# Fitting an antibody to a mixed acidic and apolar helical surface

A site that mixes carboxylates with apolar side chains poses a chemical problem: covering the apolar surface is favourable, but burying the neighbouring charges is costly unless polar partners replace the displaced water. Here an antibody Fv faced such a site, formed by helices and adjoining loops in the pentacotripeptide-repeat region of a PRORP domain-containing protein from rosids. All structures and binding outcomes were computed, not measured.

Target sequence: MARYKELFEFWIRSLDSNGKPNKPDVDLYNHYLRANLMMGATAGDLLDLVAQMEEFALLLNTASFNLVLKAMHKAKETEAAEKLLQRMELTGNESRPDDESYDLVIDMLFSAYQIDAA

Starting design: VH: QVQLQQSGPRLVRPSQTLSLTCAISGDSISISGRHWSWIRQSPSRGLEWLGRTFLGLFQKNDYAVSVKSRITVNPDTSRNQFTLQLNSVTPEDTALYYCARDLGDDDGPFTVAFAYWGQGTLVTVSS VL: QSALTQPASVSGSPGQSITISCTGTSSDIGGHNFVNWYQQHPDKAPKVLLYEVSKRPSGVSSRFSGSKSGNTASLTISGLQAEDQADYHCSSAASLFYLVFGGGTKLTVL

Co-folded model of the target and the binder:
């Protein structure tokens, strides 16, 4: 995890053969998001990294957003997770919610209801 | 034609918050691929980049280390504008403040050539 | 305390060529091709002259040219005209997230 994160950060700061910074693809960047999540990155931290994907003109996909939903689930940020899921539903097909997206948010809502009921 | 129109108070007391607004016409802050920046200019420090906002699906802000603890830049999509807030000002924050937009050609986070500038707002911080 | 070093002033006569230098480090000018130049007339906002070392935006005269070698970028103005009398600023990316400016150079056309 830490080694992969460090290697990715070193590579992205390096230059390609044309003297431009290396540009990751979506899959490589999603592995970077996962490494950050596993090392304790907050949902806010991951959203900053997702916005950096957009600066590279990378199209976010469902896997990108599910990593943020996982961080929100871990932090019990239920309202933020609902808003993100809703936004994914309004965005294009590459970022449409999948079963994992719904399972994460439904689990959060169920947990929030149990707390209120208690 | 892209135009950036600044507004805000020109006199601010020490320890208060400096707040400036940059209204956008001929462009939209909702269009991704652009960085919206605040830059200031003083005789002692010259031009100094303060920070920027990038608004895609998510907002990303970058701030200069010298002001990072005191600065906030916020986009406002409903009013097609963005704002600067600089907290706890001192007389050393006296400067000519500009808002600016980059070229907007999607060349990643490095392509921050400021193609469009506001008219500038001279802000004096004094008792 | 500019991160990039420019001469405080330069001068030239109409028709001459002049060069303004901008020196940084391997972390900014030496590490990237994202070096920009701006012209600023009195009481006016800066105007971009060059980006990516040597590229001219639409509407900028070919009299303005740019280059870099190592940690130093250069702006060259050929066929100097009275209207070129202004302040000139360089900037460079210093990381993925922010940039730095030079201290500025006042060009006087004699």
């Amino acid at each position: 995890m830490a080694r992969y994160k460090e290697l990715f950060e070193f590579w992205i700061r390096s230059l390609d053969s044309n003297g431009k910074p290396n540009k990751p693809d979506v899959d490589l960047y999603n592995h970077y998001l996962r490494a950050n999540l596993m090392m304790g990155a907050t949902a806010g931290d991951l959203l900053d990294l997702v916005a950096q994907m957009e600066e590279f003109a990378l199209l976010l996909n469902t896997a990108s957003f599910n990593l943020v939903l996982k961080a929100m689930h871990k932090a019990k940020e239920t309202e933020a997770a609902e808003k993100l899921l809703q936004r994914m539903e309004l965005t294009g097909n590459e970022s449409r919610p999948d079963d994992e997206s719904y399972d994460l948010v439904i689990d959060m809502l169920f947990s929030a209801y149990q707390i209120d009921a208690a | 034609q892209v135009q950036l129109q600044q507004s805000g108070p020109r006199l601010v007391r020490p320890s208060q918050t400096l707040s400036l607004t940059c209204a956008i016409s001929g462009d939209s802050i909702s269009i991704s691929g652009r960085h919206w920046s605040w830059i200031r200019q003083s005789p002692s420090r010259g031009l100094e980049w303060l920070g920027r906002t990038f608004l895609g699906l998510f907002q990303k802000n970058d701030y200069a280390v010298s002001v990072k603890s005191r600065i906030t830049v916020n986009p406002d999509t409903s009013r097609n504008q963005f704002t600067l807030q600089l907290n706890s000002v001192t007389p050393e924050d006296t400067a000519l403040y500009y808002c600016a937009r980059d070229l907007g050609d999607d060349d990643g986070p490095f392509t921050v050539a400021f193609a469009y500038w506001g008219q500038g707002t001279l802000v004096t911080v004094s008792s | 305390q500019s991160a990039l070093t420019q001469p405080a002033s330069v001068s030239g006569s109409p028709g001459q060529s002049i060069t303004i230098s901008c020196t940084g480090t391997s972390s900014d000018i030496g590490g990237h091709n994202f070096v920009n130049w701006y012209q600023q007339h009195p009481d006016k906002a800066p105007k971009v002259l060059l980006y990516e070392v040597s590229k001219r935006p639409s509407g900028v005269s070919s009299r303005f040219s740019g280059s870099k070698s190592g940690n130093t970028a250069s702006l060259t103005i050929s066929g100097l005209q009275a209207e070129d009398q202004a302040d000139y600023h360089c900037s460079s990316a210093a990381s993925l997230f922010y940039l730095v400016f030079g201290g500025g150079t006042k060009l006087t056309v004699l």

Residues were numbered sequentially along each chain, not by an antibody convention. Each candidate was made from, and compared with, the current lead, initially the starting design. Mutations were carried forward only where stated.

## 1. Heavy-chain Lys60 to Tyr

With heavy-chain Lys60 mutated to Tyr, the antibody was predicted to bind far less strongly. This CDR-H2 lysine had lain against target Ala51, Gln52 and Glu55, forming a salt bridge with the last. The candidate could not be placed reliably on the target, plausibly because tyrosine lacked the charge to pair with that glutamate.

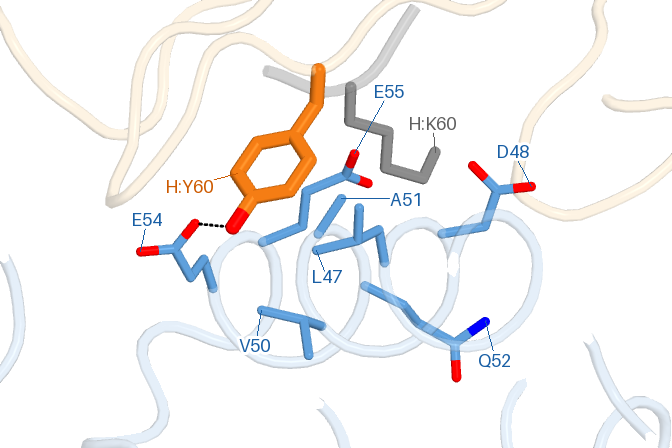
Heavy-chain Lys60 to Tyr near target Ala51, Gln52 and Glu55, with the old side chain gray, the new one orange and target residues blue. In every panel, a dashed line is a polar contact in that particular model; the description keeps to bonds found in a majority of the models.

## 2. Heavy-chain Phe110 to Lys

The candidate with heavy-chain Phe110 to Lys was predicted to underperform the current lead by a wide margin. The CDR-H3 ring had rested on target Pro21, and no dependable arrangement emerged with lysine. Aromatic faces suit proline rings, so a flexible, charged side chain was probably a poor substitute.

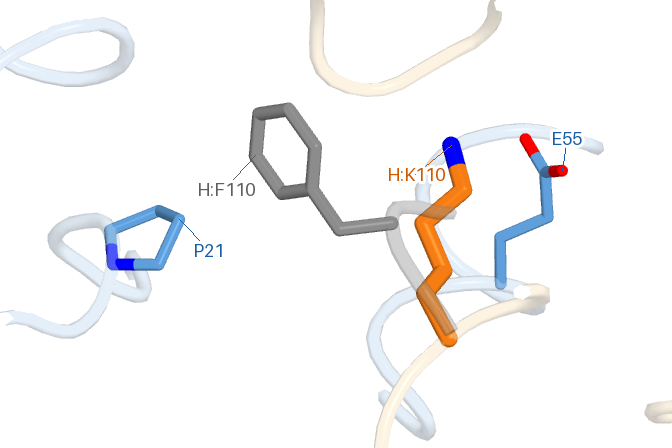
Heavy-chain Phe110 to Lys, overlaid on the earlier pose, with target Pro21 and Glu55.

## 3. Heavy-chain Arg52 to His

Introduced into the current lead, heavy-chain Arg52 to His was a setback for predicted binding. The CDR-H2 arginine had formed a salt bridge with target Glu55, whereas the histidine's contacts remained uncertain. Being shorter and mostly neutral, histidine was unlikely to sustain that pairing.

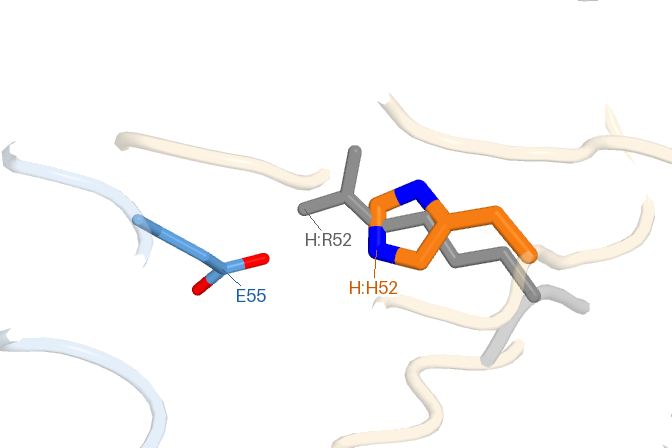
Heavy-chain Arg52 to His beside target Glu55.

## 4. Heavy-chain Arg52 to Leu

Under heavy-chain Arg52 to Leu, the computed affinity moved downward. No trustworthy complex was obtained, and leucine had no group that could replace the salt bridge to target Glu55. Together with the histidine result, this suggested a need for reach and positive charge.

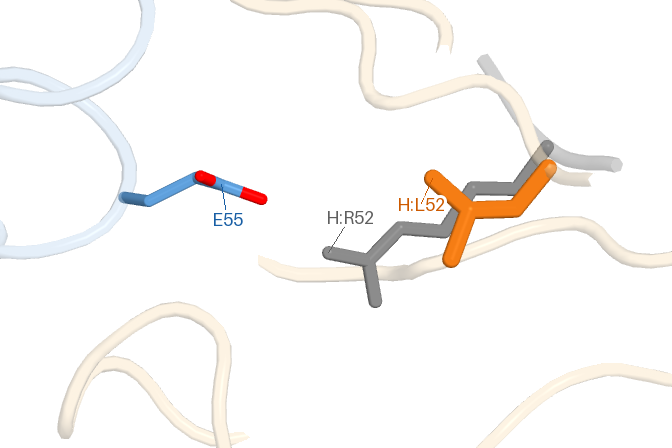
Heavy-chain Arg52 to Leu beside target Glu55.

## 5. Heavy-chain Pro109 to Ser

Once heavy-chain Pro109 was mutated to Ser, the antibody was expected to bind much more weakly. The proline had sat against target Glu55 and Phe56, but the serine candidate had no well-defined placement. Serine may have both removed apolar surface and loosened the CDR-H3 backbone.

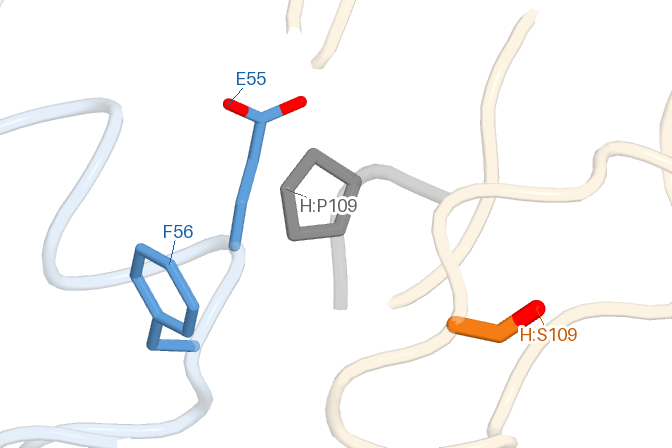
Heavy-chain Pro109 to Ser, overlaid on the earlier pose, with target Glu55 and Phe56.

## 6. Heavy-chain Phe58 to Leu and Gln59 to Phe

The candidate with heavy-chain Phe58 to Leu and Gln59 to Phe fell far behind the current lead in predicted binding. In CDR-H2, Phe58 had occupied an apolar patch of target Leu47, Val50, Phe65 and Leu84, with a backbone hydrogen bond to Glu54. Heavy-chain Gln59 had lacked a steady partner. The new geometry was uncertain, and although leucine may have underfilled the patch, neither mutation was tested alone.

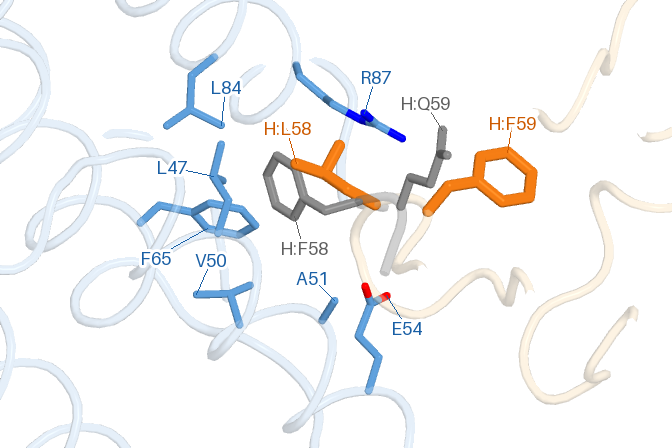
Heavy-chain Phe58 to Leu and Gln59 to Phe, overlaid on the earlier pose, with target Leu47, Val50, Phe65 and Leu84.

## 7. Heavy-chain Lys60 to Asn

Heavy-chain Lys60 to Asn was a large setback for modelled binding. The candidate could not be positioned with confidence. Its short, neutral amide presumably reproduced neither the salt bridge to target Glu55 nor the packing along Ala51 and Gln52, so polarity alone seemed insufficient.

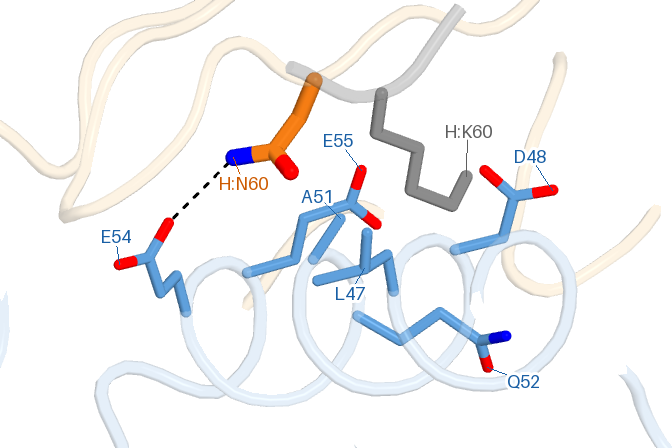
Heavy-chain Lys60 to Asn near target Ala51, Gln52 and Glu55.

## 8. Heavy-chain Lys60 to Ile

With heavy-chain Lys60 to Ile, the predicted affinity dropped sharply. Isoleucine offered hydrocarbon where lysine had touched target Ala51 and Gln52, yet no reliable binding mode resulted. A branched, apolar side chain apparently could not compensate for losing the charge beside Glu55.

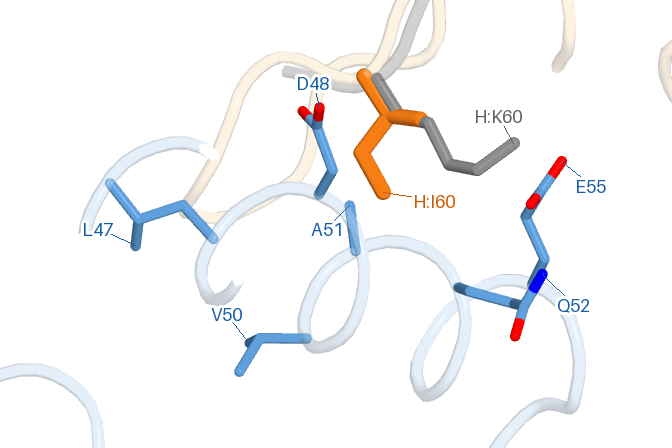
Heavy-chain Lys60 to Ile, overlaid on the earlier pose, with target Ala51, Gln52 and Glu55.

## 9. Heavy-chain Phe54 to Val and light-chain Asn33 to Tyr

Given heavy-chain Phe54 to Val and light-chain Asn33 to Tyr, the antibody was predicted to bind far less strongly. The CDR-H2 phenylalanine had covered target Glu54 and Glu55, while the CDR-L1 asparagine had only grazed Gly19. Neither replacement had dependable contacts. Lost packing at the helix, added bulk at the loop, or both could have been responsible.

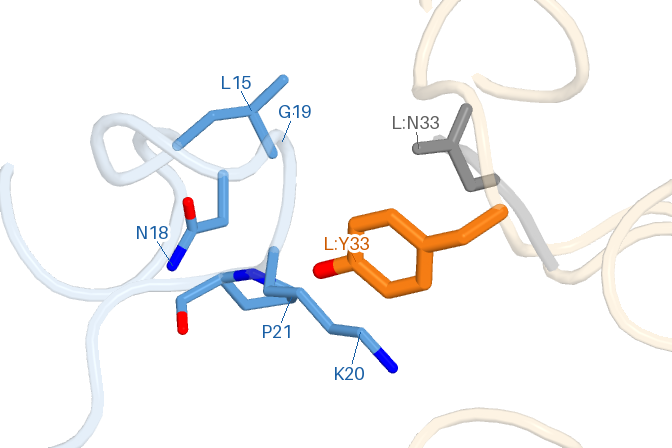
Light-chain Asn33 to Tyr, overlaid on the earlier pose, with target Asn18, Gly19 and Lys20.

## 10. Heavy-chain Lys60 to Ala

The candidate with heavy-chain Lys60 to Ala greatly underperformed the current lead in the predictions. Alanine removed the charge and most of the chain that had met target Ala51, Gln52 and Glu55, and the complex was poorly defined. Since small and large neutral residues had fared alike, loss of lysine's interactions was a likelier explanation than crowding.

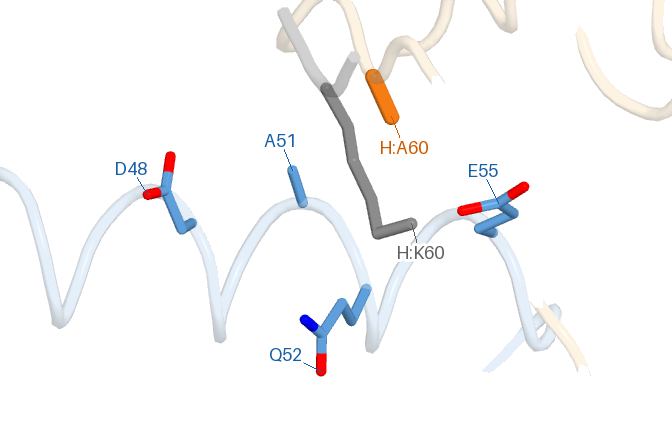
Heavy-chain Lys60 to Ala near target Asp48, Ala51, Gln52 and Glu55.

## 11. Heavy-chain Phe54 to Glu

Introduced alone, heavy-chain Phe54 to Glu was a severe setback for predicted binding. A carboxylate replaced the ring that had lain over target Glu54 and Glu55, and no convincing placement was found. Charge repulsion probably compounded the loss of aromatic packing.

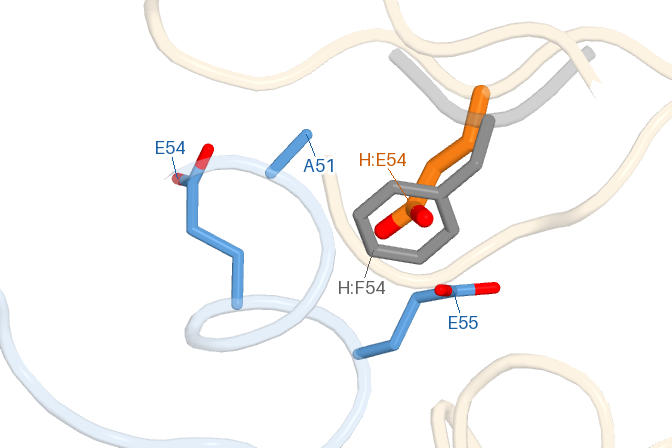
Heavy-chain Phe54 to Glu, overlaid on the earlier pose, with target Ala51, Glu54 and Glu55.

## 12. Light-chain Phe97 to Asp

Under light-chain Phe97 to Asp, the computed affinity moved upward. The CDR-L3 phenylalanine had touched target Gln52, whereas aspartate made no persistent target contact. The contacts therefore did not explain the gain, although aspartate may have better suited a position facing water. This candidate became the current lead.

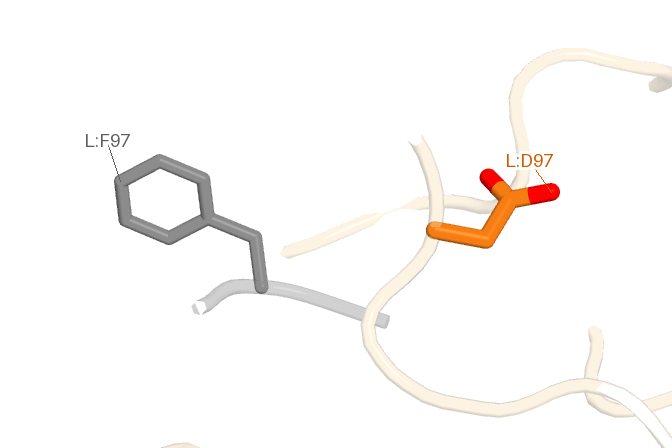
Light-chain Phe97 to Asp, with the old binder overlaid on the new pose and no target residue near enough to draw.

## 13. Heavy-chain Leu57 to Ser and light-chain His32 to Asp

With heavy-chain Leu57 to Ser and light-chain His32 to Asp, the antibody was expected to bind more strongly. The CDR-H2 serine kept the backbone hydrogen bonds to target Glu54 and Arg87, and replaced leucine's packing on Glu54 with a hydrogen bond, as suits a hydroxyl beside a carboxylate. In CDR-L1, histidine had contacted target Arg13, whereas aspartate lay against Ser14.

Heavy-chain Phe58 also gained packing against target Arg87, and light-chain Phe34 against target Leu15. Neither mutation could be credited separately, and both joined light-chain Asp97 in the current lead.

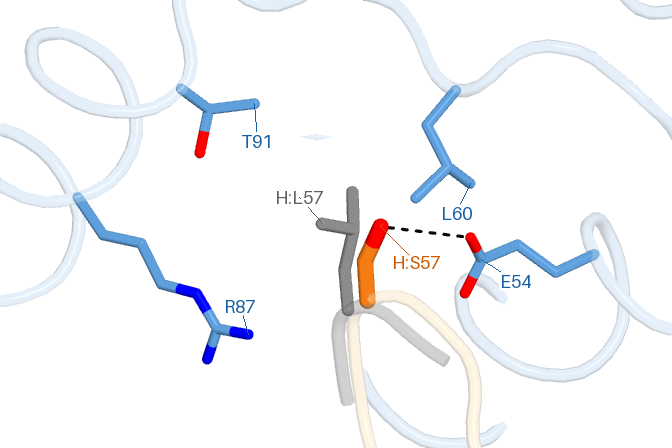
Heavy-chain Leu57 to Ser near target Glu54, Leu60 and Arg87.

## 14. Heavy-chain His35 to Arg

The candidate with heavy-chain His35 to Arg was predicted to fall far short of the current lead. The CDR-H1 histidine had both hydrogen-bonded to and packed against target Glu55, whereas arginine formed a salt bridge. Light-chain Ala93 and Ala94 gained backbone hydrogen bonds to target Arg13, but light-chain Glu52 lost contact with target Pro21. With heavy-chain Arg52 and Lys60 already serving that glutamate, another large cation may have crowded the site.

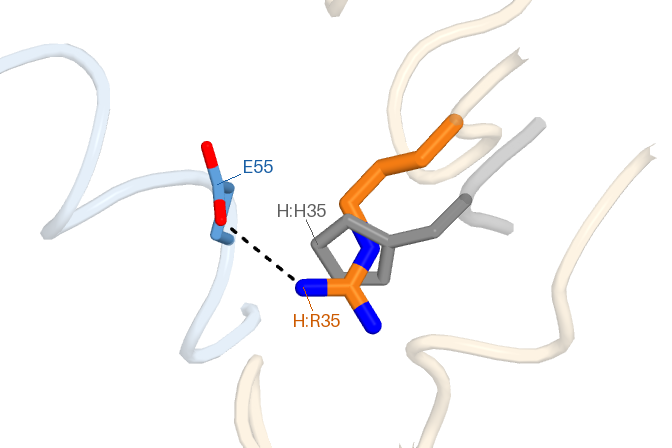
Heavy-chain His35 to Arg beside target Glu55.

## 15. Light-chain Phe34 to Gly

Introduced into the current lead, light-chain Phe34 to Gly was an improvement for predicted binding. The CDR-L1 ring had rested on target Leu15 and Pro21, while glycine only brushed Leu15. However, light-chain Asp32 gained a backbone-to-backbone hydrogen bond with target Leu15, and light-chain Ala94 a backbone hydrogen bond to target Arg13. Removing the ring may have let the main chains approach each other. The mutation was carried forward.

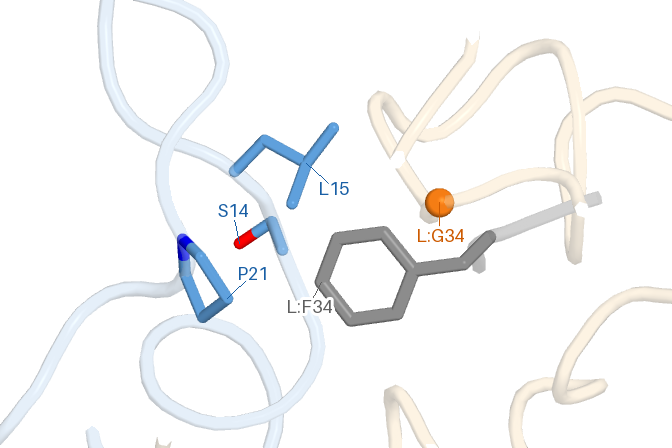
Light-chain Phe34 to Gly near target Ser14, Leu15 and Pro21.

## 16. Heavy-chain Gly33 to Asn and light-chain Tyr98 to Glu

Under heavy-chain Gly33 to Asn and light-chain Tyr98 to Glu, the modelled affinity declined. Neither position, in CDR-H1 and CDR-L3 respectively, steadily touched the target before or after. Light-chain Asn33 and Leu96 gained contacts with target Arg13 and Glu9 respectively, while light-chain Ala94 lost its hydrogen bond to Arg13. The effect was presumably indirect and could not be assigned to either mutation.

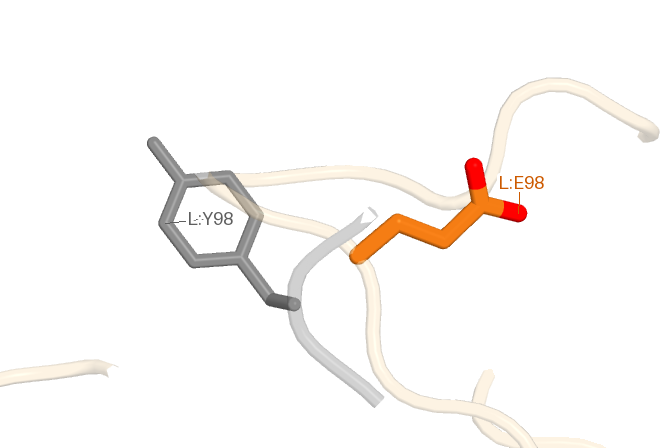
Light-chain Tyr98 to Glu, with no target residue near enough to draw.

## The final design and the preferences of the site

The best design was candidate 15, combining heavy-chain Leu57 to Ser with light-chain His32 to Asp, Phe34 to Gly and Phe97 to Asp. It was predicted to bind far better than the starting design, and its interface was modelled with moderate confidence.

Final design: VH: QVQLQQSGPRLVRPSQTLSLTCAISGDSISISGRHWSWIRQSPSRGLEWLGRTFLGSFQKNDYAVSVKSRITVNPDTSRNQFTLQLNSVTPEDTALYYCARDLGDDDGPFTVAFAYWGQGTLVTVSS VL: QSALTQPASVSGSPGQSITISCTGTSSDIGGDNGVNWYQQHPDKAPKVLLYEVSKRPSGVSSRFSGSKSGNTASLTISGLQAEDQADYHCSSAASLDYLVFGGGTKLTVL

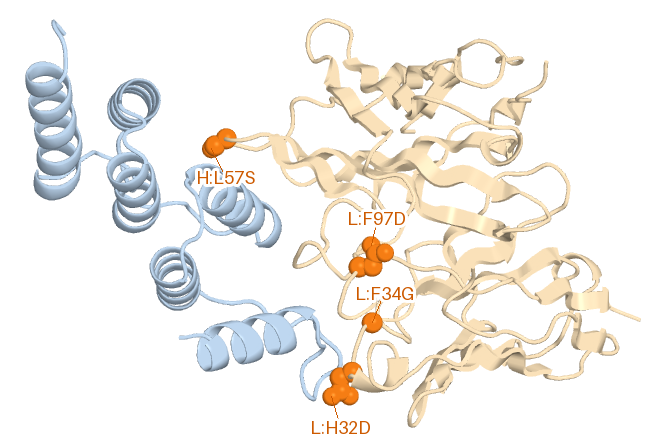
The final complex, with the target pale blue, the binder pale orange and side chains that differ from the start as orange spheres.

The predictions favoured an interface centred on target Glu55, with long cations at heavy-chain Arg52 and Lys60 and a compact hydrogen-bonding partner at heavy-chain His35. Heavy-chain rings supplied the surrounding packing: Phe54 against target Glu54 and Glu55, Pro109 against Gln52, Glu55 and Phe56, and Phe110, in the final model, against Ile12, Arg13 and Phe56. Heavy-chain Phe58 covered the apolar patch around target Leu47, Val50 and Phe65, although it was only mutated as part of a pair.

Elsewhere, the predictions favoured smaller or more polar residues: light-chain Gly34 beside the target loop, light-chain Asp97, and heavy-chain Ser57 together with light-chain Asp32. They argued against neutralising the cations around target Glu55, adding an arginine or a carboxylate beside it, or exchanging the heavy-chain packing rings for polar side chains.